The target is adenosylcobinamide kinase.

Target sequence: MGKIVFVIGGARSGKSKFAMELAKKEAKEVVYIATTLAQDEEMKLRIKKHIKSRPKDWKTIEEPLDLPRAIRNIKGKGKVVLIDCITLYISNVLLKGYSEKKKPREINRLNDWILEEAGKMVSAINASPHIFIIVSNEVGMSIVPENRLARLFRDIHGETNQIISRNAESVYMVVAGIPTKIK

Starting binder sequence: SMTREEKFVEVFKLVVAVLNNPYDKEGVDKRLKELKKFPKSLLNEVFSLFGFSDMEDFVKDIEYLRENR

Co-folded model of the target and the binder:
């Protein structure tokens, strides 16, 4: 039965470092899912350079667009899986489907589809024998954006965070390098 | 010429590309140069979606990540 530890925080909060520390504490063998989007060969090379900075014992899976599938394909039992981060994943999936030319109905379908994919991600985790540490941004909701892409991103990202939080065993908010367990 | 909406999407794409690989200094510098071609008000709208107040704040985060890798 899969298990979720959700780690949220702002920019420069230390959320990724805390998540990495949790992963190291839980297991020798960690599977890192990188949500970076490689759009060309130059970008792929840059991403590979970044991957070298992680512990040698960790396996890296590059999956910018299909987290449910990446999760289903993780072999073995009882692994710790680190996903960093949901914010970039949502950005990547949104940008792949978004066009200025899309009509409101098409935008609504894109919104619904991305949220369905988030639900499938949780279902894949629940069916998995692994522990998942998932990192995402927490961004305040002080202003309703006027731009359509901005509204869509804010809404999908916030709703995805709620889907993950509802299904998480624990949730940590990291502020100024200090984690606080809020669930 | 590009509409404001088209400019917003382009800025959003550039910001996401930088965030996808903050450790690649050459790639980041190239995209920051492209970002500087856009109006500050538009840049700040996009930056706010990711929790940054402006370009300086965005750049500080990228530099922080590089120094702590």
């Amino acid at each position: 039965m899969g298990k979720i530890v959700f780690v949220i925080g702002g920019a420069r909060s230390g959320k990724s470092k805390f998540a990495m520390e949790l992963a190291k504490k839980e297991a020798k063998e960690v599977v890192y899912i990188a949500t970076t989007l490689a759009q060309d060969e130059e970008m792929k090379l840059r991403i590979k350079k970044h991957i070298k900075s992680r512990p040698k014992d960790w396996k890296t899976i590059e999956e910018p667009l299909d987290l449910p599938r990446a999760i289903r394909n993780i072999k073995g039992k009882g692994k710790v899986v680190l996903i960093d981060c949901i914010t970039l994943y949502i950005s990547n999936v949104l940008l792949k489907g978004y066009s200025e030319k899309k009509k409101p109905r098409e935008i609504n379908r894109l919104n619904d589809w991305i949220l369905e994919e988030a639900g499938k991600m949780v279902s894949a985790i629940n069916a998995s024998p692994h522990i998942f540490i998932i990192v995402s941004n927490e961004v305040g909701m002080s202003i309703v954006p006027e731009n359509r892409l901005a509204r869509l991103f804010r809404d999908i990202h916030g709703e995805t965070n709620q889907i993950i939080s509802r299904n998480a065993e624990s949730v940590y908010m990291v502020v100024a390098g200090i984690p606080t367990k809020i669930k | 010429s590009m509409t404001r909406e088209e400019k917003f999407v382009e800025v959003f794409k550039l910001v996401v590309a930088v965030l996808n690989n903050p450790y690649d200094k050459e790639g980041v510098d190239k995209r920051l140069k492209e970002l500087k071609k856009f109006p500050k008000s538009l840049l700040n709208e996009v930056f706010s979606l990711f929790g940054f107040s402006d370009m300086e704040d965005f750049v500080k985060d990228i530099e922080y990540l590089r120094e702590n890798r």

All structures and effects on binding described here are computed predictions, not measurements.

Q: What does Y23G/D61E, in a binder loop and helix 4, do to the starting design?

A: Predicted binding is about the same, so the start is kept. Glycine gives up most of Y23's contact with target H50, while E61, like D61, lies against target R12 and hydrogen-bonds to its backbone. Binder R69 gains bonds to target S53 and D84, which may offset the loss.

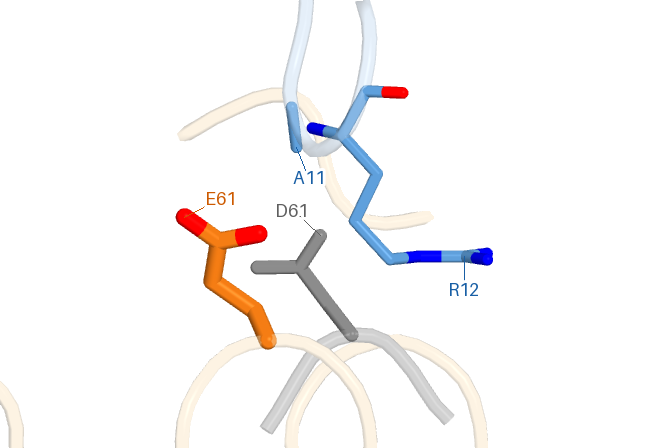
D61E beside target A11 and R12, with the old side chain gray, the new one orange and target residues blue. Here and below, any dashes link polar atoms that lie close in one sampled model; the text follows the consensus of the predictions, so the two can differ.

Q: How does S48W, in helix 3, fare?

A: It is expected neither to help nor to hurt, and is dropped. Serine and tryptophan both only graze target V139, so the large ring adds no real packing.

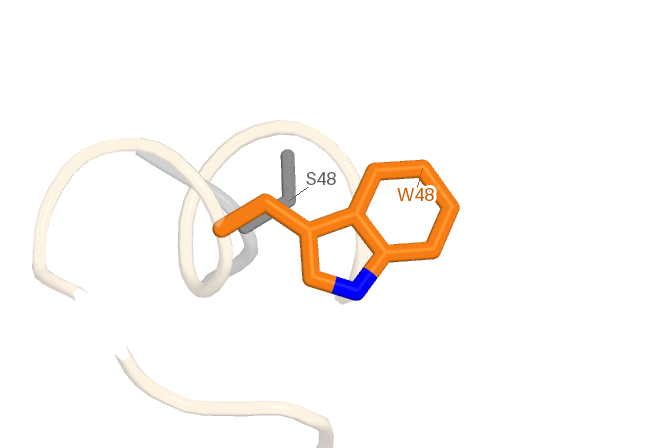
S48W on the binder.

Q: What happens with Y23E/F50K, in the loop and helix 3?

A: The design is less likely to bind, by the model. E23 stays against target H50 and adds a backbone hydrogen bond. K50 keeps F50's contact with target F153 but trades packing against target T87 for a hydrogen bond to S91. Burying a charge there may be costly, though the edits are not separated.

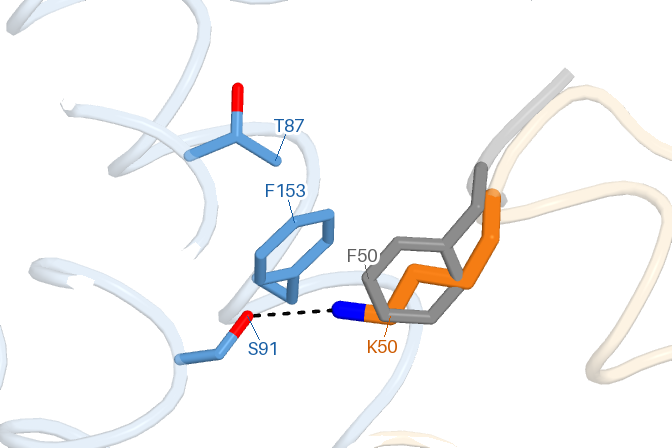
F50K with target T87, S91 and F153.

Q: What if F50K is paired with a helix 1 edit, as F8E/F50K?

A: This pair is also expected to hurt. E8 stays against target N147 and hydrogen-bonds to the backbone of A150, where F8 had packed. K50 bonds to target S91 and N137. The new polar contacts apparently cannot replace the aromatic packing.

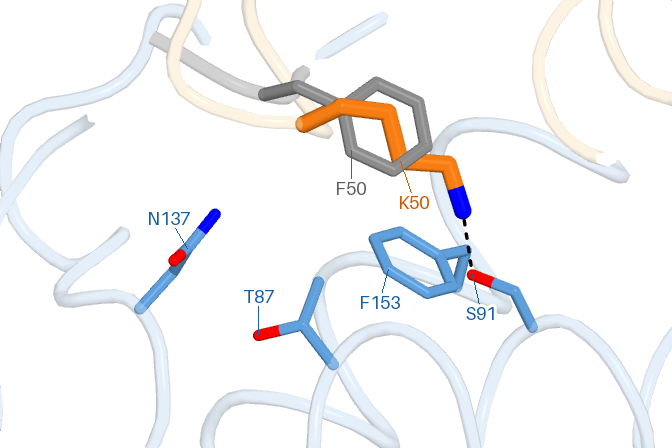
F50K among target T87, S91, N137 and F153.

Q: What does F8Q do alone?

A: The modelled chance of binding hardly moves, and the start remains the best design so far. Glutamine loses the ring's contact with target A150 but hydrogen-bonds to N147. Binder E45 gains bonds to target E146 and N147, perhaps compensating.

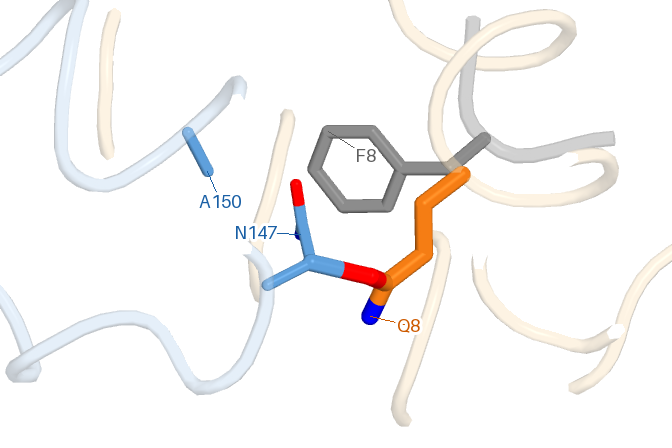
F8Q next to target N147 and A150.

Q: How does R31P/L43Q, in helices 2 and 3, compare?

A: It is expected to help, and becomes the best design so far. Binder R31 sat near target R46, positive against positive, whereas P31 makes no lasting target contact. Neither does position 43, before or after. Relief of repulsion is a plausible reason, but neither edit is tested alone.

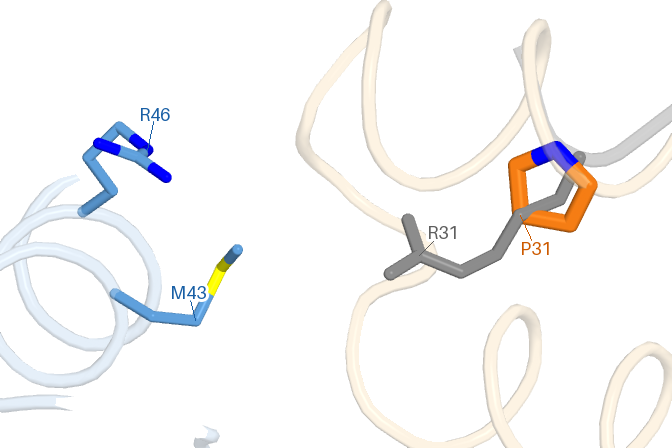
R31P with target M43 and R46.

Q: With R31P/L43Q carried forward, what does F8E do?

A: Binding is about as likely as before, by the model, and the edit is not kept. Glutamate retains contact with target N147 but leaves L149 and A150, while binder E45 engages target P145, E146 and N147. This tolerance points to F50K as the likelier problem in F8E/F50K.

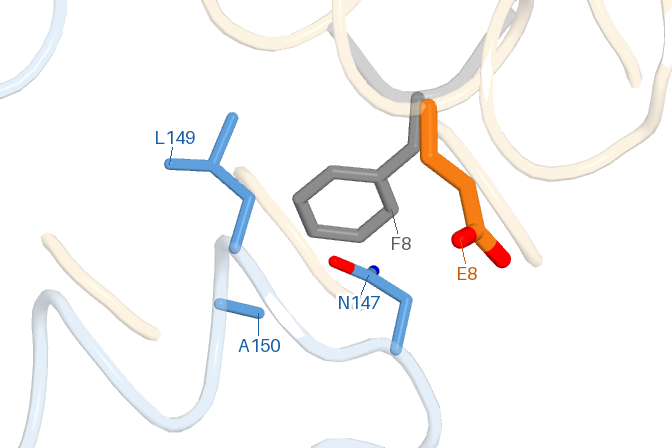
F8E beside target N147, L149 and A150.

Q: What is the effect of D61Y, in helix 4?

A: The prediction is essentially unchanged, so D61 stays. Tyrosine rests against target A11 and R12 without aspartate's hydrogen bond to the R12 backbone. Binder D57, K60 and Y64 each lose a contact with that arginine, possibly cancelling any gain in packing.

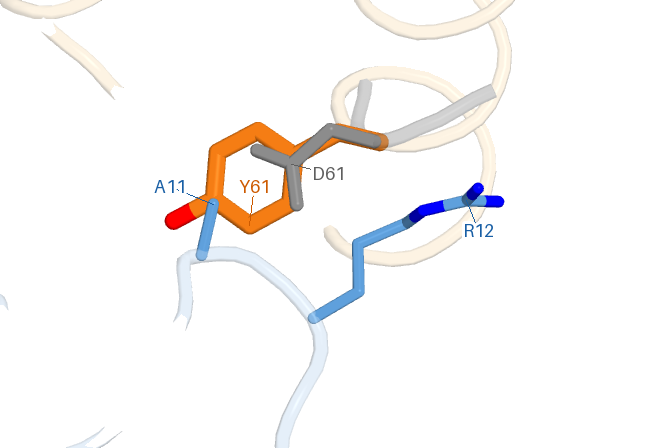
D61Y with target A11 and R12.

Q: And K60W, one position earlier?

A: By the model, it makes binding less likely. Tryptophan lies against target R12 as lysine did, but binder D61 loses its hydrogen bond to that residue and Y64 loses its packing. The bulky ring may crowd its neighbours out.

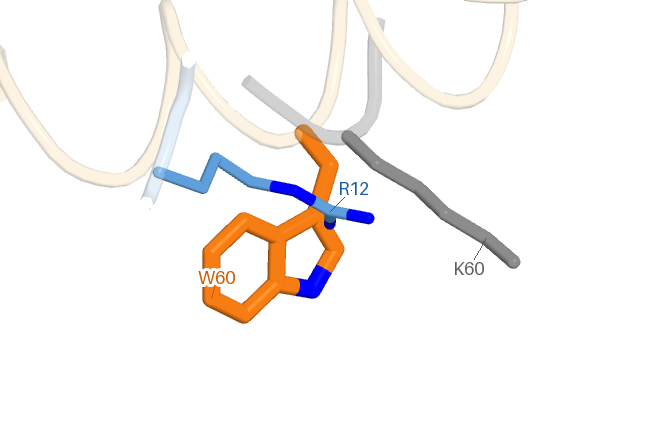
K60W beside target R12.

Q: How does F50N, in helix 3, fare?

A: It is expected to hurt. Phenylalanine fits against target T87 and F153, whereas asparagine only brushes A11, T87 and N137. Because this lone edit adds no charge, it suggests that losing the large nonpolar side chain is costly in itself.

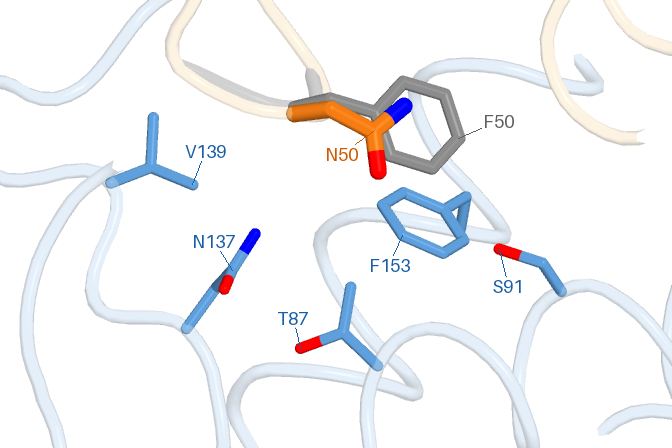
F50N among target T87, S91, N137, V139 and F153.

Q: What does F12W, in helix 1, do?

A: The design becomes far less likely to bind, by the model. Tryptophan keeps F12's contacts with target L95, L149 and F153 and adds a hydrogen bond to S91. However, binder K13, V16 and N20 lose contacts with target L95, S91 and N92, respectively. The larger ring probably keeps the helix from seating properly.

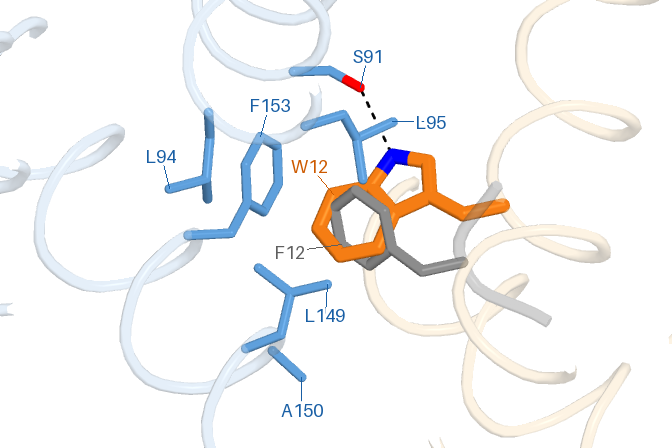
F12W with target S91, L95, L149 and F153.

Q: What about F52L, in the loop after helix 3?

A: The model makes this design more likely to bind, and the edit joins R31P/L43Q in the best design so far. Leucine touches target A11 just as phenylalanine did. Elsewhere, binder Y23 reaches target I47 and binder R69 leaves the like-charged target K52, though binder D61 loses a hydrogen bond. The local contact does not explain the gain.

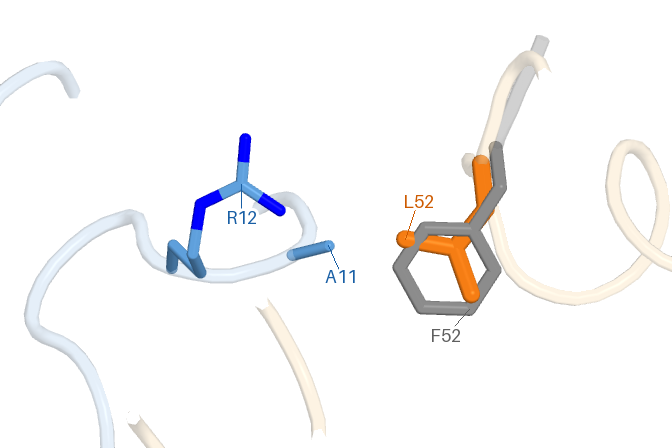
F52L near target A11 and R12.

Q: On that design, what follows from F12Y/D61G, in helices 1 and 4?

A: The pair is expected to hurt badly. Y12 keeps the ring's nonpolar partners and hydrogen-bonds to the backbone of target S91, but binder V16 loses target L95, and binder Y23 loses target I47 and I51. Position 61 only skims target R12 either way. The added hydroxyl may fit poorly, or glycine may loosen helix 4; this trial cannot say which.

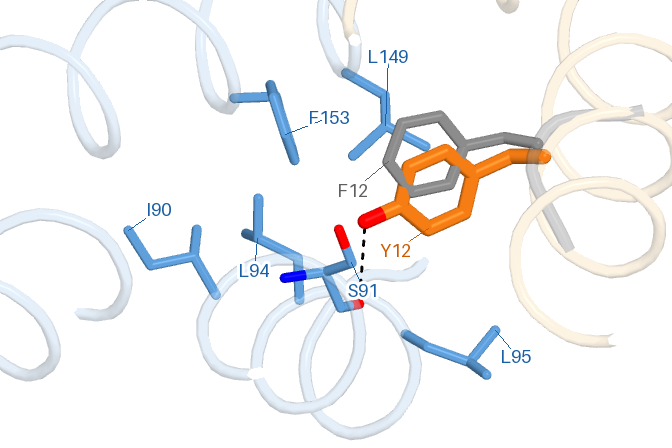
F12Y among target S91, L95, L149 and F153.

Q: How does Y23G/F50H, in the loop and helix 3, compare?

A: Binding is much less likely, by the model. G23 gives up tyrosine's packing against target I47, H50 and I51. Histidine at binder position 50 makes only glancing contact with target T87 and F153, where phenylalanine sat snugly. Both losses may contribute, since Y23 has more partners here than in the starting design.

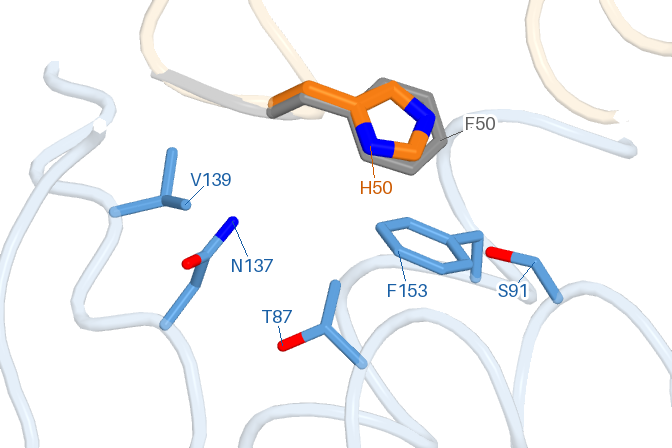
F50H with target T87, S91, N137, V139 and F153.

Q: What does V46A, in helix 3, do?

A: It is expected to help, and is carried into the best design so far. Neither valine nor alanine contacts the target consistently, so the effect seems indirect. Binder E5 gains contacts with target N147 and R148, and binder N21 with target M43. Alanine is smaller and favors helices, which may let the binder settle differently.

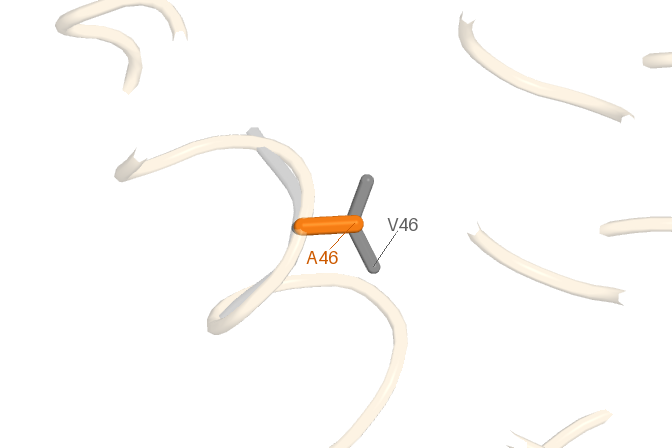
V46A on the binder.

Q: What happens with F8K, in helix 1?

A: The model rates binding as far less likely. Lysine keeps target N147 but loses L149 and A150. Binder R4 also loses its salt bridge to target E146, and binder E5 its contacts with target N147 and R148. Glutamine and glutamate were tolerated in earlier designs, so the positive charge may matter more than the missing ring.

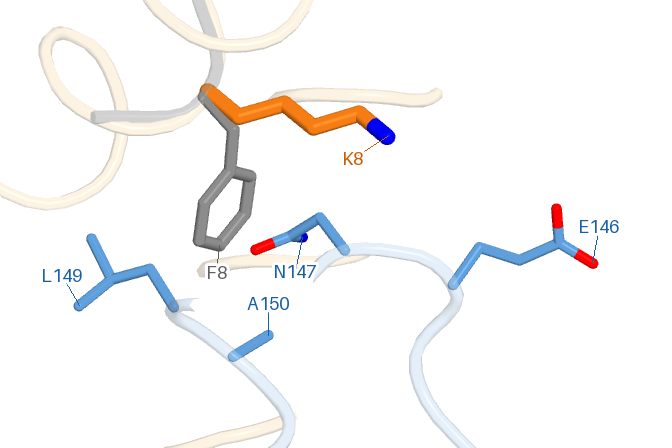
F8K beside target E146, N147, L149 and A150.

The best design overall carries R31P/L43Q/V46A/F52L and is far more likely to bind than the start, by the model.

Final sequence: SMTREEKFVEVFKLVVAVLNNPYDKEGVDKPLKELKKFPKSLQNEAFSLFGLSDMEDFVKDIEYLRENR

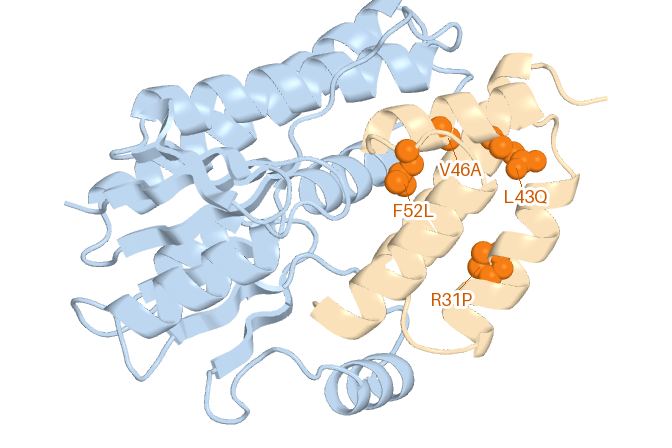
The final complex, with the target pale blue, the binder pale orange and side chains that differ from the start as orange spheres.

The predictions favor a binder that covers the target's largely nonpolar surface at T87, L95, L149 and F153 with phenylalanines at positions 12 and 50, supported by V9, V16 and L49. Every design that replaces either ring fares worse, even when it gains hydrogen bonds. Around this core, binder N20 hydrogen-bonds to target L37 and N92, and binder Y23 rests against target I47 and H50. Opposite charges line the rim: binder D24 meets target R46, binder D57 and D61 meet target R12, and binder R4 meets target E146.

On the binder, the predictions also favor leucine at 52, alanine at 46 and the R31P/L43Q pair, which removes a positive charge near target R46. Position 8 accepts phenylalanine, glutamine or glutamate, and positions 48 and 61 tolerate some change. They argue against lysine at 8, tryptophan at 12 or 60, and polar or charged side chains at 50.